A binder at this site on spore coat protein Z from Psychrobacillus insolitus has to satisfy a mixed surface, where methionine, phenylalanine and leucine side chains lie among charges of both signs and exposed backbone. Covering the greasy parts also risks stripping water from polar neighbors, which then need new partners.

Target sequence: MNAMKNSICEALHELKIFQDILTDYPNKYFGNLLSKIIDINTIPFSLITMSGGHMSQFDMEEDFETSYFRIESVDRTKGHVVISLLRPLDLEGNITNSRGHLFRLEKTDKIKTIDVSLISAVQPLTIELLKRNIIIEPKW

Starting antibody Fv: VH: QVQLKESGPGLVAPSQSLSITCTVSGFSLTKVGVNWIRQPPGKGLEWLGMISKKGKTAYNSALKSRLSITKDNSKSQVFLKMNSLQTDDTARYYCARGDEELYRDDYFPYWGQGTLVTVSA VL: DIQMTQTTSSLSASLGDRVTISCRASHDIDIYLNWYQQKPDGTLKLLIYYVPLLASGVPSRFSGSGSGTDYSLTISNLEQEDVATYFCQQQAGPTMTFGGGTKLEIK

Predicted complex (target, then binder):
Amino acid sequence: MNAMKNSICEALHELKIFQDILTDYPNKYFGNLLSKIIDINTIPFSLITMSGGHMSQFDMEEDFETSYFRIESVDRTKGHVVISLLRPLDLEGNITNSRGHLFRLEKTDKIKTIDVSLISAVQPLTIELLKRNIIIEPKW
Amino acid sequence: QVQLKESGPGLVAPSQSLSITCTVSGFSLTKVGVNWIRQPPGKGLEWLGMISKKGKTAYNSALKSRLSITKDNSKSQVFLKMNSLQTDDTARYYCARGDEELYRDDYFPYWGQGTLVTVSA
Amino acid sequence: DIQMTQTTSSLSASLGDRVTISCRASHDIDIYLNWYQQKPDGTLKLLIYYVPLLASGVPSRFSGSGSGTDYSLTISNLEQEDVATYFCQQQAGPTMTFGGGTKLEIK
């Protein structure tokens, strides 16, 4: 296990903690008013592979591909991260893998486990993407 | 512990249908998908299709019109049916399981031993 | 569909040698490349997944590398039990495809 793998595990762990603070402990750190403003319970992110590309995951059951994820857990002992897939939709509700057409990220119950040694960078979606009114919705 | 075993007819006449059963043990078909792969004698491997843990199917586009994959979770069995057999469908047919821990059905940690099917007049 | 090419169909080497088997993809497949070993009796076994990751129980003398369209499997300290045919397989597209195989023999 090299220093990059430890650094990636730490980044993913911190992402999970930050996500949980936004959903599980609004009054402890941010007050009740702030949690109402940031009521999405998801910090979407993407991953860069050791080969330098954006990590893509395919869901066979619903036949879609995505590079947008929600963190579910990190197993630092095994060096595994458990993610759920976010469905990337354009304004017309069609699957899009173009950042320029991305309008909505829809939560799913689709789980994947990724070996952290395959990851070179963790990229949380930035404020710039939030300015484009990207909507994150729970799947019911 | 995890085992897959194919059972098929051995010899089939052209224009008939092939039915092969994959019997699994050591895992549940509700947790991971099963794929079918064949190998003609002296040749390479060809993916035929799969059935997911929830029963969705996908097929090799070149063979899709002739293939049907189904399963019975309670019997721990997956079924491959191929219609309109020709002599070039002679191959060893394998079932293979995806990776339950990583939630992947597109590479195959576990394989059956394969069953030879000969299509001959 | 993504085509996988193993240009070397047969390869002979001596015990203890270091052997490299090549695999080329028609499209960039990033980390989505796996390797399988088929013994002479027809049994298949996953050796390597996601380019460098060793499957459970696979000796460390096996290693995988590559990116983009060019990938390789390396066997160091070749042993008699390594007599087999080796297939690469991509999982980047919706249809899984295999290379044509490279048969390894001990001379």

All structures and binding outcomes here come from computation, not experiment. Numbering is sequential along each chain. Binder residues are marked heavy or light, and unmarked residues belong to the target. Each variant is built on and compared with the incumbent, the best design so far.

Light Q91->K changes a CDR-L3 residue with no steady target contact. The mutation is computed to be favorable and enters the incumbent. The lysine only grazes F58, while heavy K53 gains a backbone hydrogen bond to E61, so any benefit may be indirect.

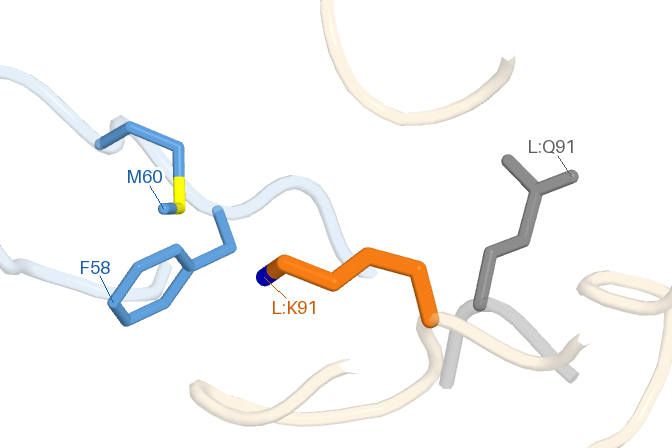
Light Q91->K near F58 and M60, with the old side chain gray, the new one orange and target residues blue. Here and below, any dashes link polar atoms that lie close in one sampled model; the description keeps to bonds found in a majority of the models.

Heavy K54->Y replaces a CDR-H2 lysine that rests against E61, close to the like charge of K110. This is predicted to be severely damaging. Tyrosine still packs on E61, but the heavy K53 backbone bond disappears. Positive charge beside the glutamate probably outweighs any repulsion from K110.

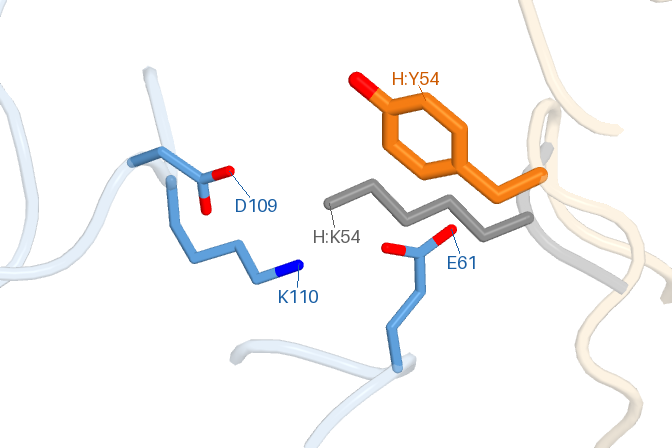
Heavy K54->Y with E61, D109 and K110.

Light D30->I alters a CDR-L1 aspartate that packs against T49 and hydrogen-bonds to it. The result is computed to be unfavorable. Isoleucine keeps the packing but cannot make the bond, and new contacts from light P52 to L118 and light P94 to M60 apparently do not compensate.

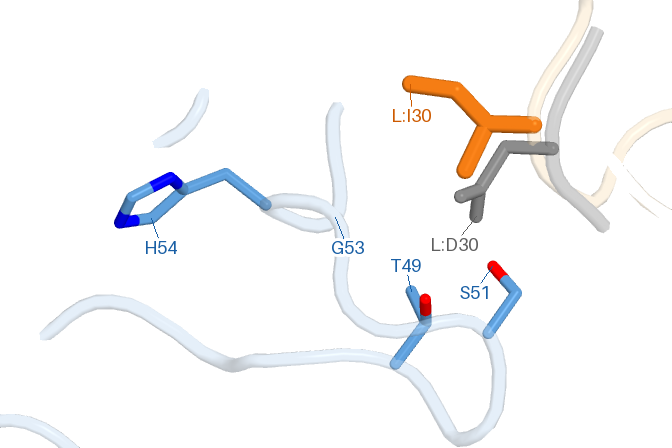
Light D30->I with T49, S51, G53 and H54.

Light P52->K, in CDR-L2, swaps out a proline that just brushes L118. Predicted to be advantageous, it joins the incumbent. The lysine lies against S117 and hydrogen-bonds to its backbone, though heavy K56 loses its packing on E61. A long side chain ending in a donor seems to suit this helical patch.

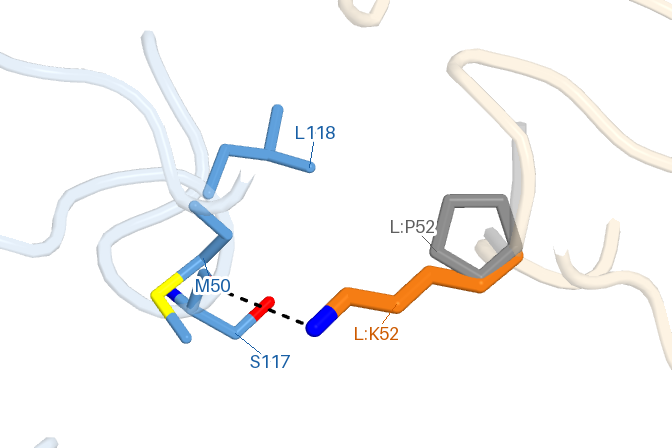
Light P52->K with M50, S117 and L118.

Heavy Y103->G removes a CDR-H3 side chain that packs on I111, at a residue that also makes a backbone hydrogen bond to K112. The mutation is predicted to be damaging. Glycine hardly reaches K112, and both the heavy K53 bond and the light K52 contacts are lost, although heavy E101 gains a salt bridge to K78. The ring likely covers I111 and steadies the loop.

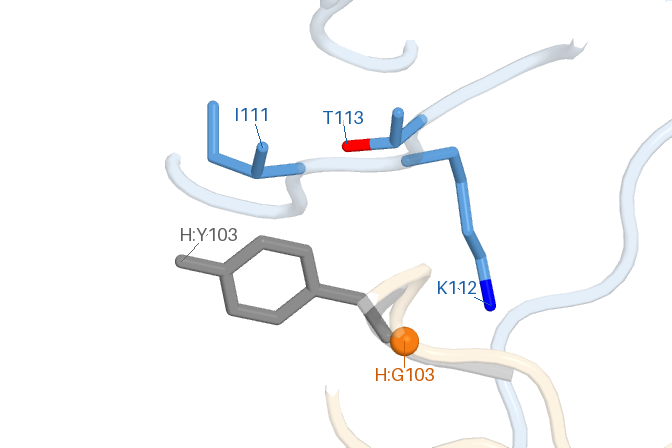
Heavy Y103->G with I111, K112 and T113.

Heavy S52->D changes the CDR-H2 serine that hydrogen-bonds to E61. It is computed to be strongly unfavorable. The complex cannot be modelled reliably, so the new contacts are unknown, but replacing a donor with a carboxylate beside a glutamate would plausibly cause repulsion.

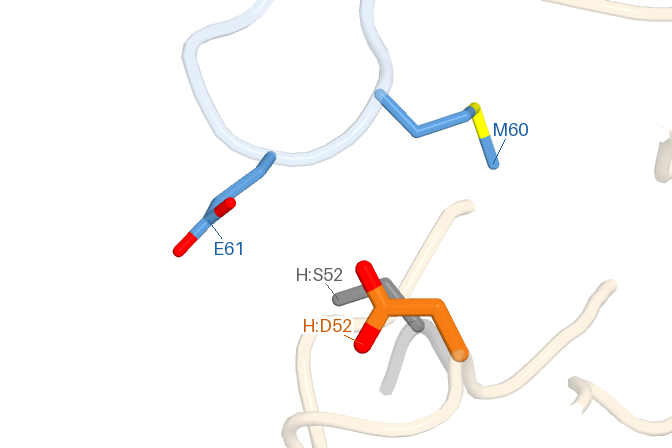
Heavy S52->D with M60 and E61.

Heavy L102->F/D105->L alters CDR-H3, where the leucine packs on T113 and pairs with it backbone to backbone, and the aspartate has no stable target contact. Together they are predicted to be highly damaging. Phenylalanine touches H80 and T113 without the backbone pairing, and heavy L105 finds no partner. Heavy Y103 also loses its packing on I111, and heavy R104 its bond to Q57. The loop may have shifted, though neither mutation can be singled out.

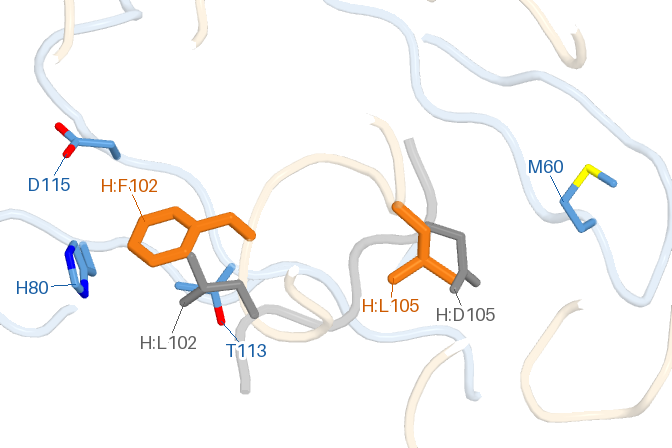
Heavy L102->F/D105->L with M60, H80, T113 and D115.

Heavy S52->T adds a methyl group to the serine bonded to E61. This is predicted to be tolerated, with no real change, and the incumbent stays. Threonine keeps the bond and packs on M60 and E61, while heavy K56 gains a hydrogen bond to the E61 backbone. The retained hydroxyl appears to matter more than the extra contact.

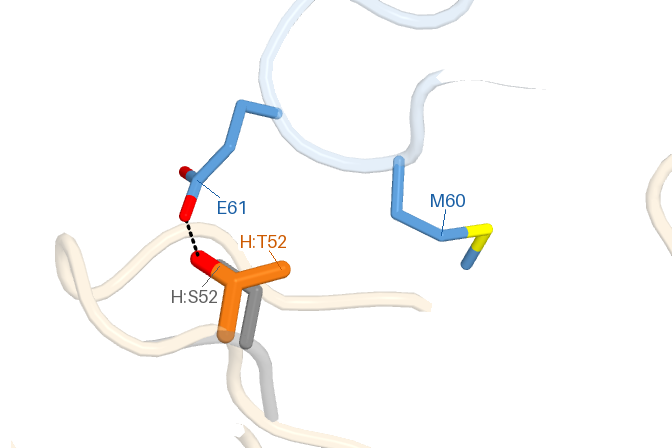
Heavy S52->T with M60 and E61.

Light K52->E reverses the charge of the residue that packs on S117 and bonds to its backbone. The reversal is computed to be unfavorable. Glutamate only skims S117 and L118. Like the original proline, it cannot donate a hydrogen bond to a backbone carbonyl, which may explain the preference for lysine.

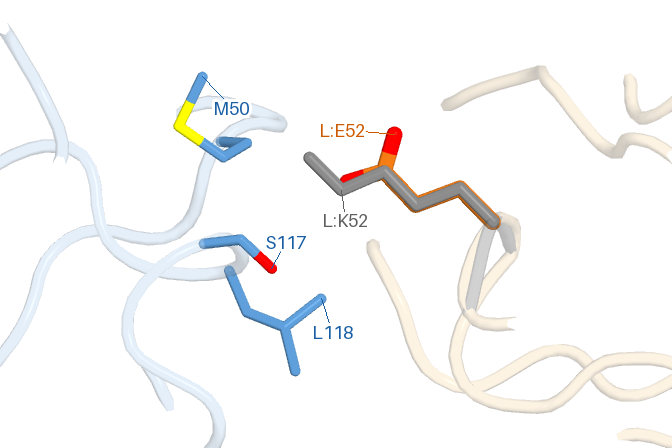
Light K52->E with M50, S117 and L118.

Heavy S52->N/Y103->Q replaces both the serine bonded to E61 and the tyrosine that contacts I111 and K112. The pair is predicted to be damaging. Asparagine merely packs on M60, and glutamine makes no lasting contact. The backbone bonds from heavy K53 and K54 to E61 and from heavy L102 to T113 vanish, while heavy E101 bridges to K78 and heavy L102 touches H80. Both loops seem to loosen, and either mutation could be responsible.

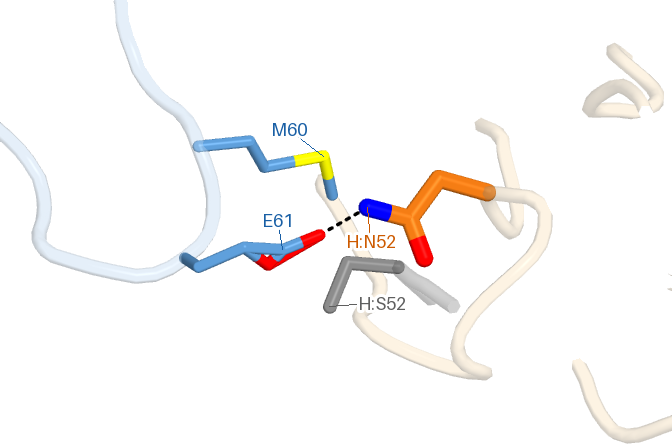
Heavy S52->N, one mutation of the pair, with M60 and E61.

Light P94->F changes a CDR-L3 proline in faint contact with F58. The variant is computed to be neutral and is not carried forward. The ring packs on F58, M60, D63 and F64, and heavy K56 gains packing on E61 and a salt bridge to D63. The contacts do not explain why this brings no gain.

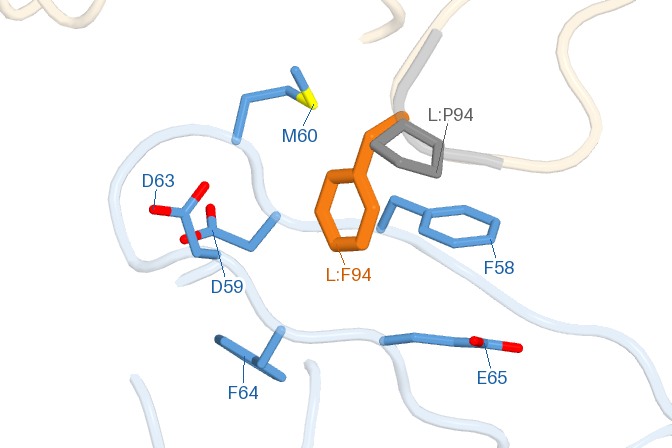
Light P94->F with F58, D59, M60, D63, F64 and E65.

Heavy L102->N/R104->Q changes the leucine paired with T113 and the arginine hydrogen-bonded to Q57. The combination is computed to be favorable and becomes the incumbent. Asparagine preserves the backbone pairing and packing with T113, glutamine keeps the Q57 bond, and framework residue light S67 now touches S51. Removing a positive charge that lies near K112 in the starting design may help, but the mutations' contributions cannot be separated.

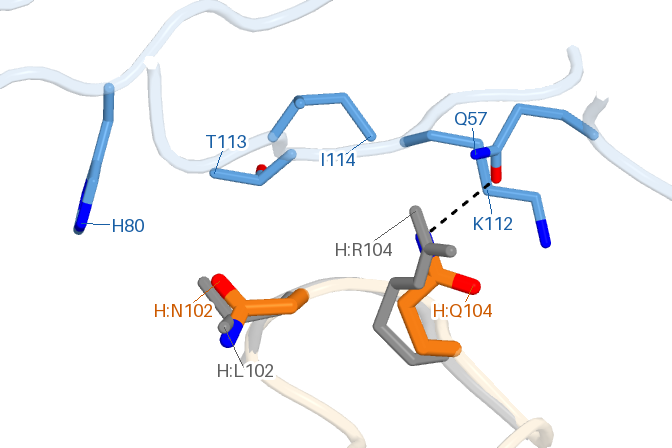
Heavy L102->N/R104->Q with Q57, H80, K112, T113 and I114.

Light I31->L reshapes a CDR-L1 side chain that packs on T49 and L118. Conservative as it is, the mutation is predicted to be damaging. Leucine keeps both contacts, but light D30 trades a bond with the G53 backbone for one with S51, light K52 stops packing on S117, and light S67 leaves S51. Isoleucine's branching may help position these neighbors.

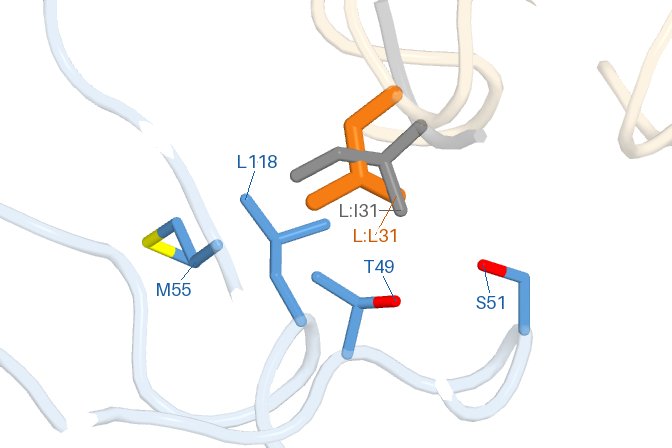
Light I31->L with T49, S51, M55 and L118.

Light D30->N neutralizes the aspartate that packs on T49 and hydrogen-bonds to both T49 and the G53 backbone. It is predicted to be tolerated, with little difference, so the incumbent stands. Asparagine loses the G53 bond but keeps both T49 interactions. Taken with the isoleucine variant, this suggests that bonding to T49 matters more than charge.

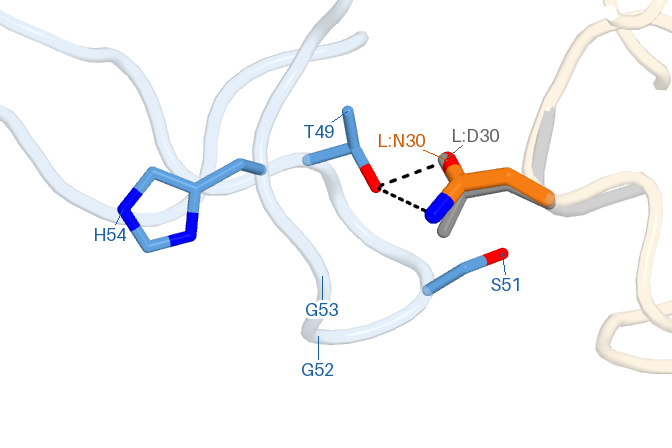
Light D30->N with T49, S51, G52, G53 and H54.

The best design overall carries light Q91->K/P52->K and heavy L102->N/R104->Q. It is computed to be far more favorable than the start, and its interface is modelled with confidence.

Final sequence: VH: QVQLKESGPGLVAPSQSLSITCTVSGFSLTKVGVNWIRQPPGKGLEWLGMISKKGKTAYNSALKSRLSITKDNSKSQVFLKMNSLQTDDTARYYCARGDEENYQDDYFPYWGQGTLVTVSA VL: DIQMTQTTSSLSASLGDRVTISCRASHDIDIYLNWYQQKPDGTLKLLIYYVKLLASGVPSRFSGSGSGTDYSLTISNLEQEDVATYFCQQKAGPTMTFGGGTKLEIK

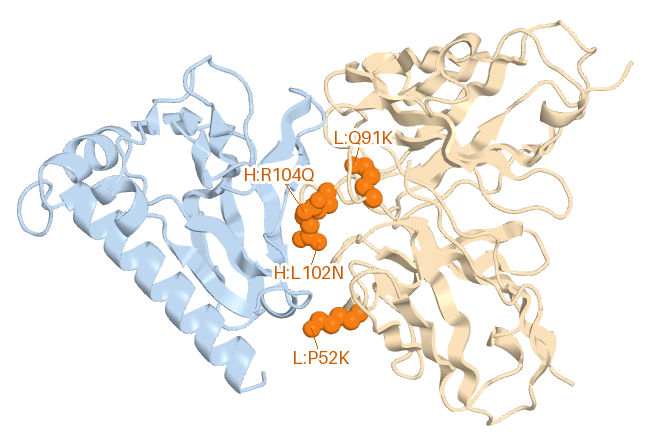
The final complex, with the target pale blue, the binder pale orange and side chains that differ from the start as orange spheres.

Around E61, the predictions favor a small hydroxyl at heavy 52 and lysine at heavy 54. Along I111 to T113, they favor tyrosine at heavy 103 and intact backbone pairing at heavy 102, where asparagine works together with a glutamine at heavy 104 bonded to Q57. Near T49, S117 and L118, they favor aspartate or asparagine at light 30, isoleucine at light 31 and lysine at light 52. Lysine is also preferred at light 91, for unclear reasons.

The predictions argue against acids at heavy 52 or light 52, a nonpolar light 30, and the paired hydrophobic mutations at heavy 102 and 105. Extra packing near F58 and M60 brings no computed gain, so preserving the hydrogen bonds to E61, T113, T49 and S117 looks the better priority.